Designing a nanobody against Drosophila acylphosphatase

The site on Drosophila acylphosphatase posed a problem of mixed chemistry. Its helices and a neighboring loop set aromatic and aliphatic side chains among lysines and an arginine, so a binder had to cover nonpolar surface while accommodating positive charge. All structures and binding outcomes here were computed by a predictive model, and none was measured experimentally.

Target sequence: MGTKDAATQTFRRKRAPPPLKAPESPNRSVQINSGSFFPLPEDKTIYNCSFEIFGIVQGVSFRMYTLRKATKLGVFGWCKNTLDDTVKGEIEGYARPFDAMRLWLQYSGSPTSRIDKCIFGETKKLTKFTYQDFTIRMD

Starting nanobody: QVQLQESGGGLVQAGGSLRLSCAASGSVSSIFAMGWYRQAPGKQRELVAVILDDLPFYADSVKGRFTISRDNAKNTVYLQMDSLRPEDTAVYYCNAMNLLVTEPDYWGQGTQVTVSS

Modelled complex:
């Protein structure tokens, strides 16, 4: 799904059909067939993971678009620029918003960004939110 | 509340094409994603495709043959189904994901797709 060449990147960033490279992390993968997008009738489990995004992701409003997307989805957490030219953070949400946010971080990003790699940390299951909003942290 | 109306189902020969439509009406601002599920007789409902904003995702069984798209002005989602196979025979349901966990998803009534050999 998605590629990094100019034609595919234009399609993905201006959006508009198939890969970005999958994350190398051994954590829970987001897969269409795995049930990640099944209806959410009674599942109130809160999911949490860290992330780090590699590529052209600083100086391209990535953190602002991450905040906007998280807010739209009802996902909490934080993100920041690192000294290694990456964006890292943590996301926390119910199953669907959480999975949608991971897909966005992995395949979309801000309009002028290029995502080379997205690494997710171990997915944790929580009974309560530990964050109350989504924030941009200072370096 | 949101109502979903599917259309475009029918009978088609293997190798043929169909285009399903799903129009959303009502309080559409609560929808953040839409998609298609299908259920064949005696089987569990399964995801076919979902579109989040402009980012499409597909089940492996339909990848390369089906295309999901959205017309934001009409609040309508389409499923273009090409190279249809008999195993694609099912009732196809439009689904809209609610932003709020505490509210149920919205479902259409379903449209029958039958692919004959």
């Amino acid at each position: 799904m998605g590629t990094k060449d100019a034609a595919t990147q234009t399609f993905r960033r201006k959006r508009a059909p198939p890969p970005l490279k999958a994350p190398e992390s051994p954590n829970r993968s987001v897969q269409i067939n795995s049930g990640s997008f099944f209806p959410l009738p009674e599942d109130k489990t809160i999911y949490n993971c860290s992330f780090e995004i590699f590529g052209i992701v600083q100086g391209v409003s990535f953190r602002m678009y991450t905040l906007r997307k998280a807010t739209k989805l009802g996902v909490f957490g934080w993100c920041k620029n690192t000294l290694d030219d990456t964006v890292k953070g943590e996301i926390e949400g119910y199953a669907r918003p959480f999975d949608a946010m991971r897909l966005w971080l992995q395949y979309s990003g801000s309009p002028t960004s290029r995502i080379d790699k997205c690494i997710f940390g171990e997915t944790k299951k929580l009974t309560k939110f530990t964050y109350q909003d989504f924030t941009i942290r200072m370096d | 509340q949101v109502q979903l109306q599917e259309s475009g189902g029918g009978l088609v020969q293997a190798g043929g094409s169909l285009r399903l439509s799903c129009a959303a009406s009502g309080s559409v601002s609560s929808i953040f994603a839409m998609g298609w599920y299908r259920q064949a007789p005696g089987k569990q409902r399964e995801l076919v495709a979902v579109i989040l904003d402009d980012l499409p995702f597909y089940a492996d069984s339909v990848k390369g043959r089906f295309t999901i798209s959205r017309d934001n002005a009409k609040n309508t989602v389409y499923l273009q189904m090409d190279s249809l196979r008999p195993e694609d025979t099912a009732v196809y349901y439009c689904n809209a994901m609610n932003l709020l966990v505490t509210e149920p998803d919205y479902w259409g009534q379903g449209t029958q797709v039958t692919v004959s050999s």

Residues are numbered sequentially along each chain, not by an antibody scheme. Each step made substitutions in the reference, the best nanobody so far, which stayed in place unless a replacement is noted.

1. Phe32Lys/Tyr58Asn changed a CDR1 residue that packed against target Arg96 and Ala100, and a CDR2 residue that grazed target Ile32. The predicted binding verdict was strongly unfavorable. No reliable pose emerged. Lysine near arginine may have been repelled, although the two substitutions were not separated.

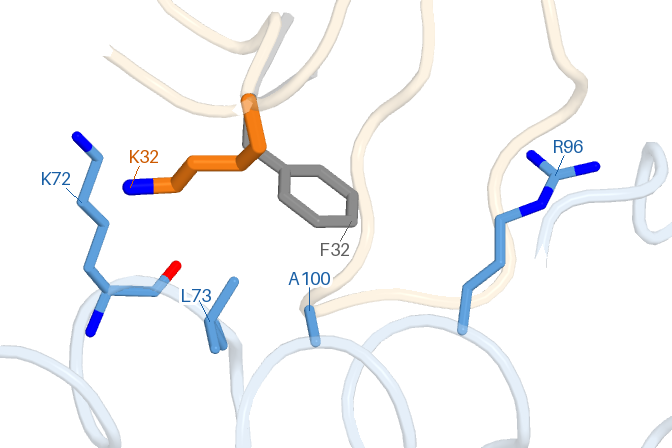
Phe32Lys overlaid on the earlier pose near target Arg96 and Ala100, with the old side chain gray, the new one orange and target residues blue. Throughout, dashed lines are the polar contacts of just the one model drawn; the text counts only contacts that most of the models share.

2. Leu55Trp/Asp105Tyr altered a CDR2 contact with target Tyr107 and a CDR3 salt bridge to target Arg96. The model expected binding to fall. It could not place the variant confidently. Tryptophan may have been too bulky, and tyrosine lacked the charge for a salt bridge.

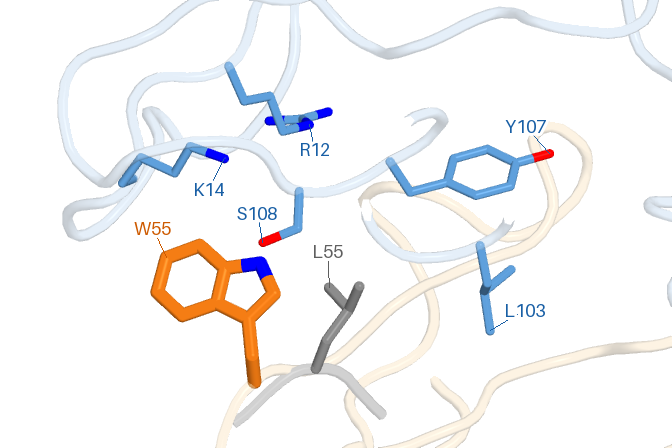
Leu55Trp near target Leu103, Tyr107 and Ser108.

3. Phe32Ser/Thr102Ser replaced the ring lying on target Arg96 and Ala100, and a CDR3 threonine at the edge of target Lys44. The variant underperformed the reference in the prediction. Its pose was uncertain, plausibly because serine could cover little of the surface that phenylalanine had buried.

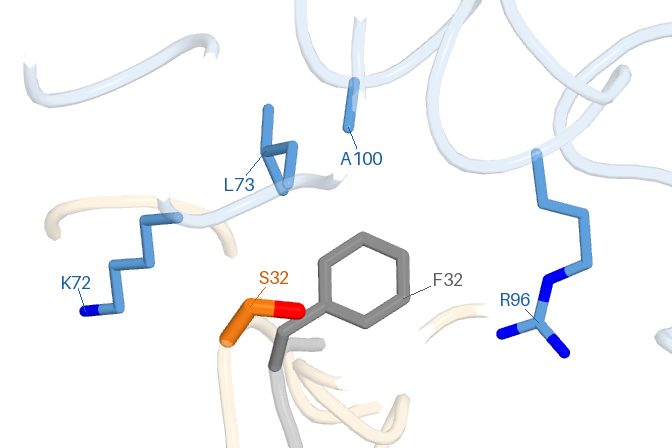
Phe32Ser near target Leu73, Arg96 and Ala100.

4. Met97Gln/Val101Met changed two CDR3 residues: the methionine rested on target Arg96, and the valine only brushed target Leu40, Lys44 and Tyr94. Modelled binding was stronger than that of the reference, and this variant replaced it. In a shifted pose, Gln97 packed against target Phe38 and hydrogen-bonded to its backbone, while Met101 reached target Pro41, Lys44 and Tyr94. Binder Ala33 also met target Phe38. Either the new polar anchor or the longer nonpolar side chain could have supplied the gain.

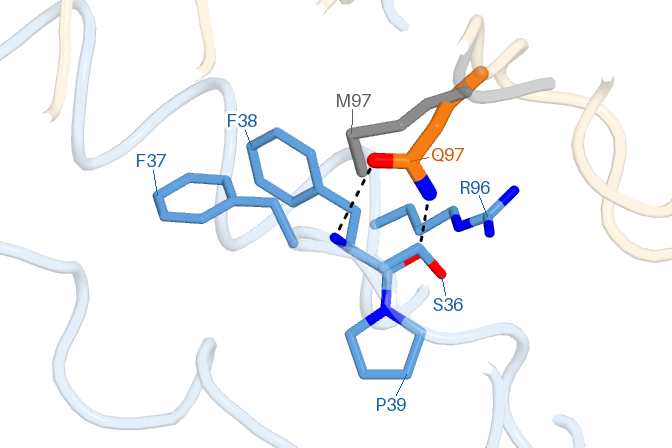
Met97Gln near target Phe38 and Arg96, with the old binder overlaid on the new pose.

5. Asp53Ala/Leu55His altered the CDR2 residues that formed a salt bridge with target Lys69 and packed against target Tyr107. The computed effect on binding was strongly unfavorable. No dependable complex was found. Alanine could not pair with lysine and histidine was more polar than leucine, so either might have been responsible.

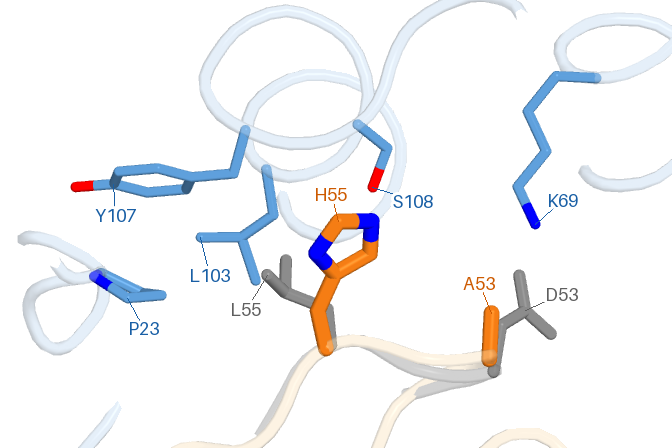
Asp53Ala/Leu55His overlaid on the earlier pose near target Lys69 and Tyr107.

6. Leu55Ile changed only the residue against target Tyr107. Relative to the reference, it made the predicted interaction much weaker. The model settled on no clear pose. Since isoleucine matches leucine in size but branches nearer the backbone, this position probably required a particular shape as well as hydrophobicity.

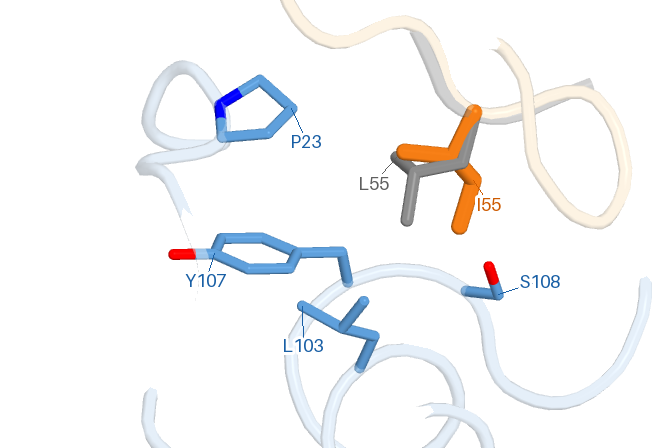
Leu55Ile overlaid on the earlier pose near target Leu103 and Tyr107.

7. Phe32Ser/Pro56Phe replaced the phenylalanine, now against target Phe38 and Ala100, and a CDR2 proline that skimmed target Pro23. The model's verdict on binding was strongly unfavorable. The binder could not be positioned reliably. Lost packing at position 32 may have been compounded by loss of the proline's backbone restraint.

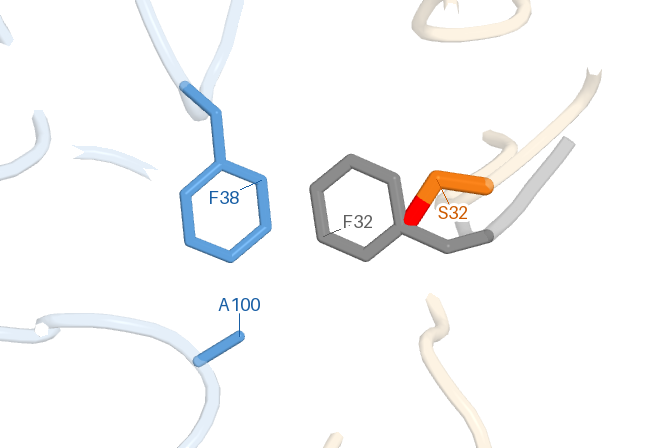
Phe32Ser overlaid on the earlier pose near target Phe38 and Ala100.

8. Phe32Leu exchanged the same ring, on target Phe38 and Ala100, for an aliphatic side chain. Binding was expected to rise sharply, and the variant became the reference. Leu32 touched target Arg96 as well as Phe38 and Ala100. As the pose adjusted, binder Asp105 gained contact with target Pro41, and binder Leu52 left target Ala100. Leucine probably fitted this space better than the larger, flat ring while remaining nonpolar.

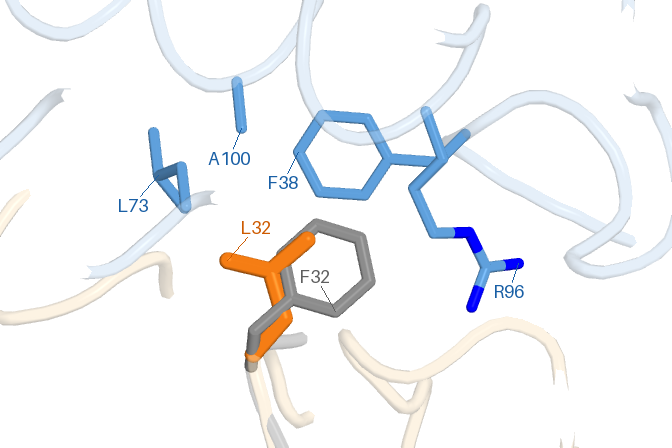
Phe32Leu among target Phe38, Leu73, Arg96 and Ala100.

9. Gln97Asp/Leu99Phe changed two CDR3 residues. The glutamine hydrogen-bonded to target Ser36 and the Phe38 backbone and packed against Phe38 and Arg96; the leucine lay on target Leu73. The variant was predicted to underperform the reference by a wide margin. In a different pose, Asp97 formed a salt bridge with target Arg96, and Phe99 spread over target Leu73, Arg96, Pro97 and Ala100. These contacts apparently could not compensate for losing the original arrangement, including glutamine's hold on the target loop.

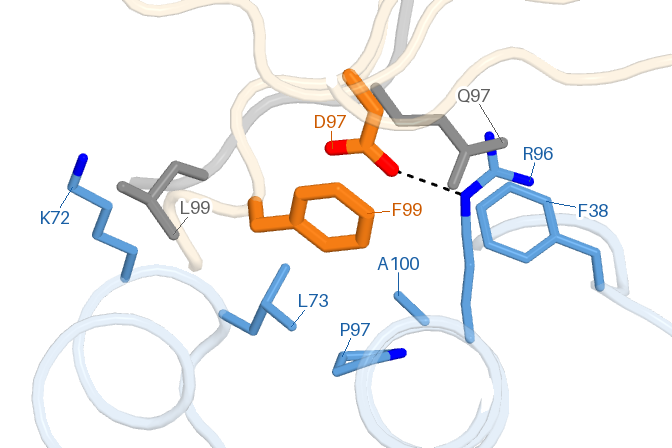
Gln97Asp/Leu99Phe near target Phe38, Leu73 and Arg96, with the old binder overlaid on the new pose.

10. Leu32Glu/Leu99Tyr replaced one leucine against target Phe38, Arg96 and Ala100, and another against target Leu73. Computed binding was far weaker than that of the reference. No trustworthy pose resulted. Burying a carboxylate may have been costly even beside arginine, and tyrosine may have crowded position 99.

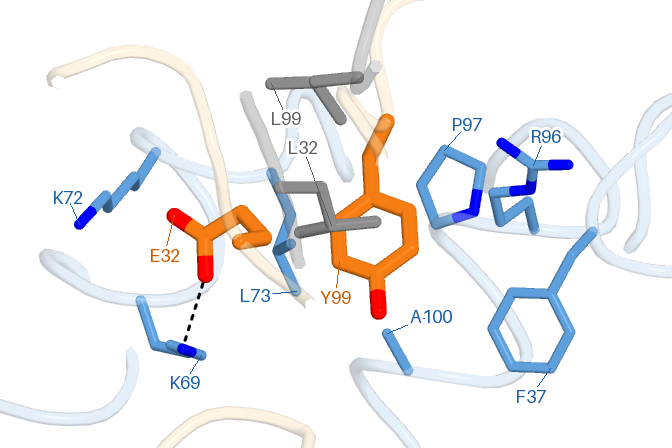
Leu32Glu/Leu99Tyr near target Leu73, Arg96 and Ala100.

11. Leu52Tyr enlarged a CDR2 residue that contacted target Phe38 and Leu103. Its predicted effect on binding was strongly unfavorable. Tyr52 lay against target Ala100 and Leu103, but the pose moved, and binder Phe57, Met101 and Asp105 lost contact with target Tyr107, Lys44 and Pro41, respectively. In this background, the ring seemed to be accommodated at the expense of packing elsewhere.

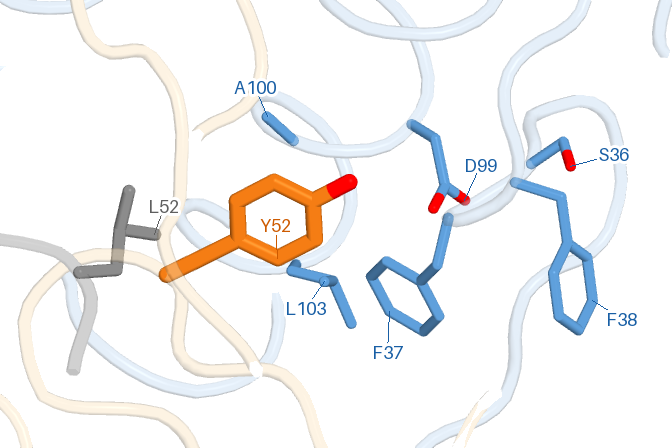
Leu52Tyr near target Phe38, Ala100 and Leu103.

12. Leu32Ser shortened the side chain touching target Phe38, Arg96 and Ala100. It made the modelled interaction weaker. Ser32 held no stable contact, although binder Leu99 reached target Phe38 in the shifted pose. This single substitution supported the inference that position 32 needed nonpolar bulk.

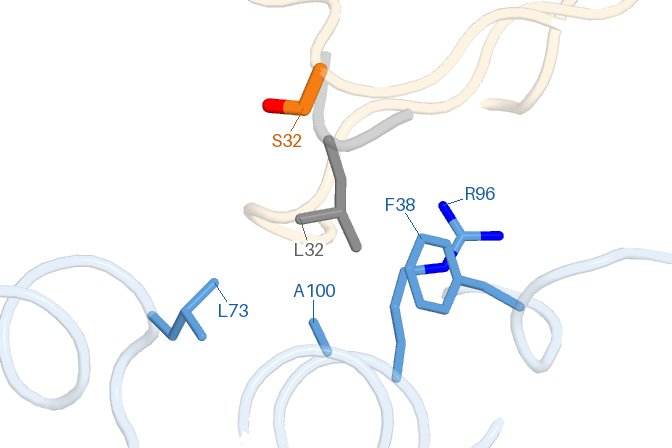
Leu32Ser near target Phe38, Arg96 and Ala100.

13. Leu52Tyr/Asn98Ser changed the leucine on target Phe38 and Leu103, together with a CDR3 residue whose backbone hydrogen-bonded to target Arg96. The predicted binding verdict was favorable, and the variant became the reference. Tyr52 now packed against target Phe38, Ala100 and Leu103 and hydrogen-bonded to the Ala100 backbone. Ser98 kept the backbone bond, while binder Asp105 left target Pro41 as the pose shifted. Comparison with step 11 suggested that the smaller serine allowed the tyrosine to seat productively, although Asn98Ser was never tested alone.

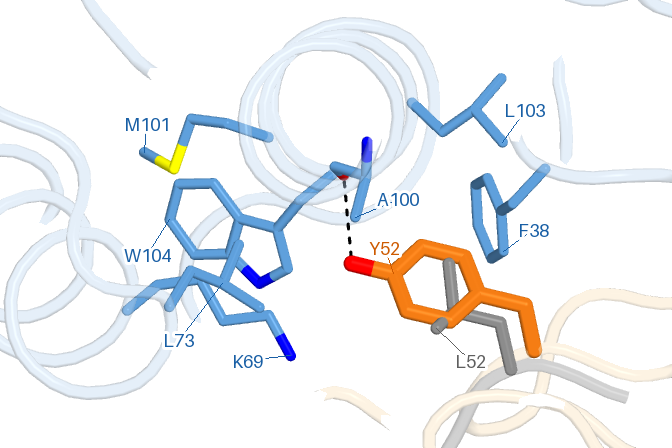
Leu52Tyr near target Phe38, Ala100, Leu103 and Trp104.

14. Leu99Val trimmed the side chain resting on target Leu73. The model expected binding to hold, and Leu99 was retained. Valine made the same contact, suggesting that a smaller aliphatic group sufficed there.

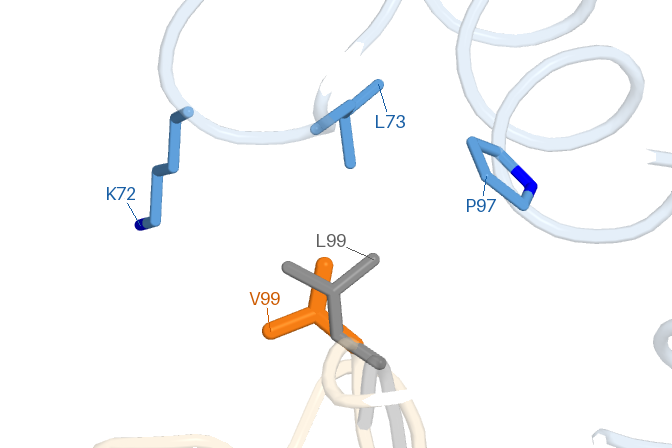
Leu99Val near target Lys72, Leu73 and Pro97.

15. Ala33Met/Phe57Tyr enlarged a CDR1 residue against target Phe38 and a CDR2 residue against target Phe37 and Leu103. The variant fell far short of the reference in predicted binding. Its placement was unresolved. Methionine may have overfilled a tight space, or the added hydroxyl may have been buried without a partner.

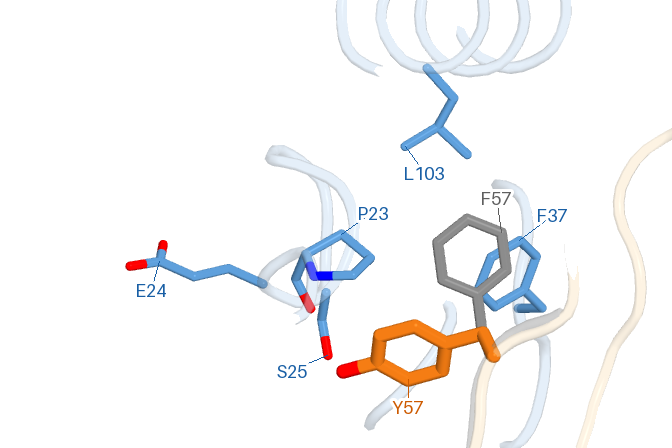
Phe57Tyr overlaid on the earlier pose near target Phe37 and Leu103.

16. Asp53Gln/Asp105Thr neutralized both acidic anchors: the first paired with target Lys69, and the second paired with target Arg96 and hydrogen-bonded to target Ser36. Modelled binding was much weaker than that of the reference. No convincing pose remained. Charge pairing probably mattered, although neither aspartate was ever changed alone.

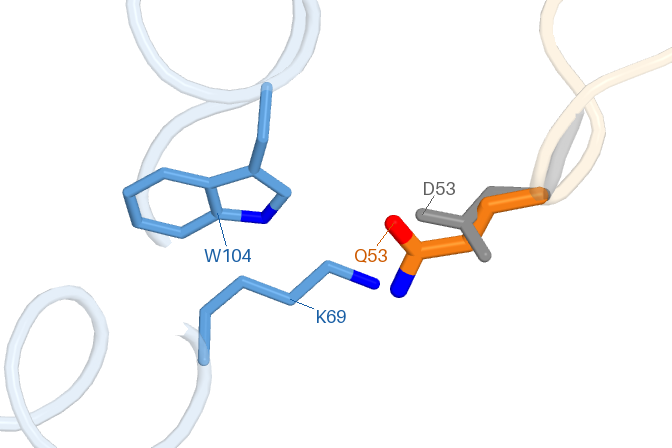
Asp53Gln overlaid on the earlier pose near target Lys69 and Trp104.

17. Ser98Val altered the residue whose backbone bonded to target Arg96. The computed effect on binding was strongly unfavorable. That bond survived, but the pose shifted and binder Met101 lost target Lys44. The contacts did not fully explain so large a decline; the branched valine may have distorted CDR3.

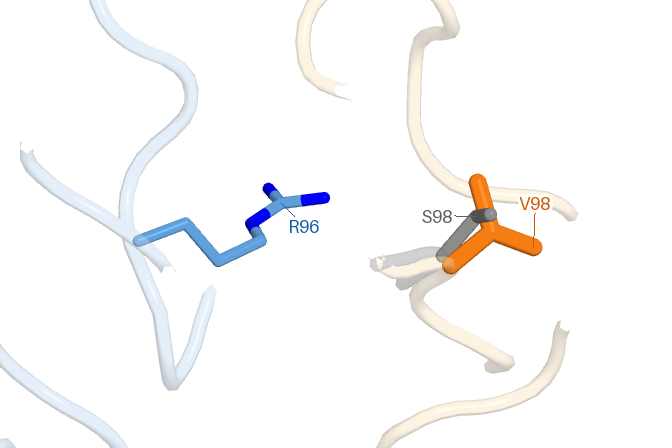
Ser98Val beside target Arg96.

The best design was the variant from step 13, carrying Phe32Leu/Leu52Tyr/Met97Gln/Asn98Ser/Val101Met. It had a confidently modelled interface and was predicted to bind far better than the starting nanobody.

Final sequence: QVQLQESGGGLVQAGGSLRLSCAASGSVSSILAMGWYRQAPGKQRELVAVIYDDLPFYADSVKGRFTISRDNAKNTVYLQMDSLRPEDTAVYYCNAQSLLMTEPDYWGQGTQVTVSS

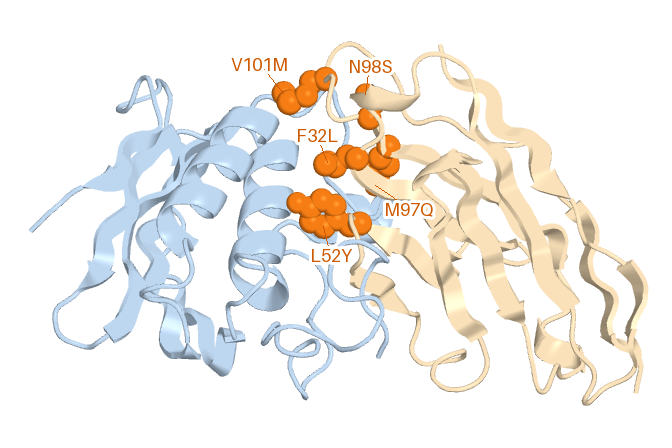
The final complex, with the target pale blue, the binder pale orange and side chains that differ from the start shown as orange spheres.

Overall, the predictions favored closely fitted nonpolar packing supported by polar anchors. Around target Phe38 and Ala100, they favored leucine at binder position 32, alanine at 33, and tyrosine at 52 provided that serine occupied 98. Binder Val50 and Phe57 covered target Phe37, leucine at 55 suited target Tyr107, and either leucine or valine at 99 served for target Leu73. Gln97 and Met101, favored as a pair, engaged target Phe38 and the Lys44–Tyr94 surface, respectively, while framework Tyr37 hydrogen-bonded to the target Phe37 backbone. The best designs kept aspartates at 53 and 105 opposite target Lys69 and Arg96.

The predictions disfavored serine at 32, isoleucine at 55, valine at 98, and tyrosine at 52 alongside Asn98. Less certainly, because these came in paired substitutions, they argued against charge at 32 or 97, aromatic rings at 99, added bulk at 33, 55 or 57, and removal of either acidic anchor.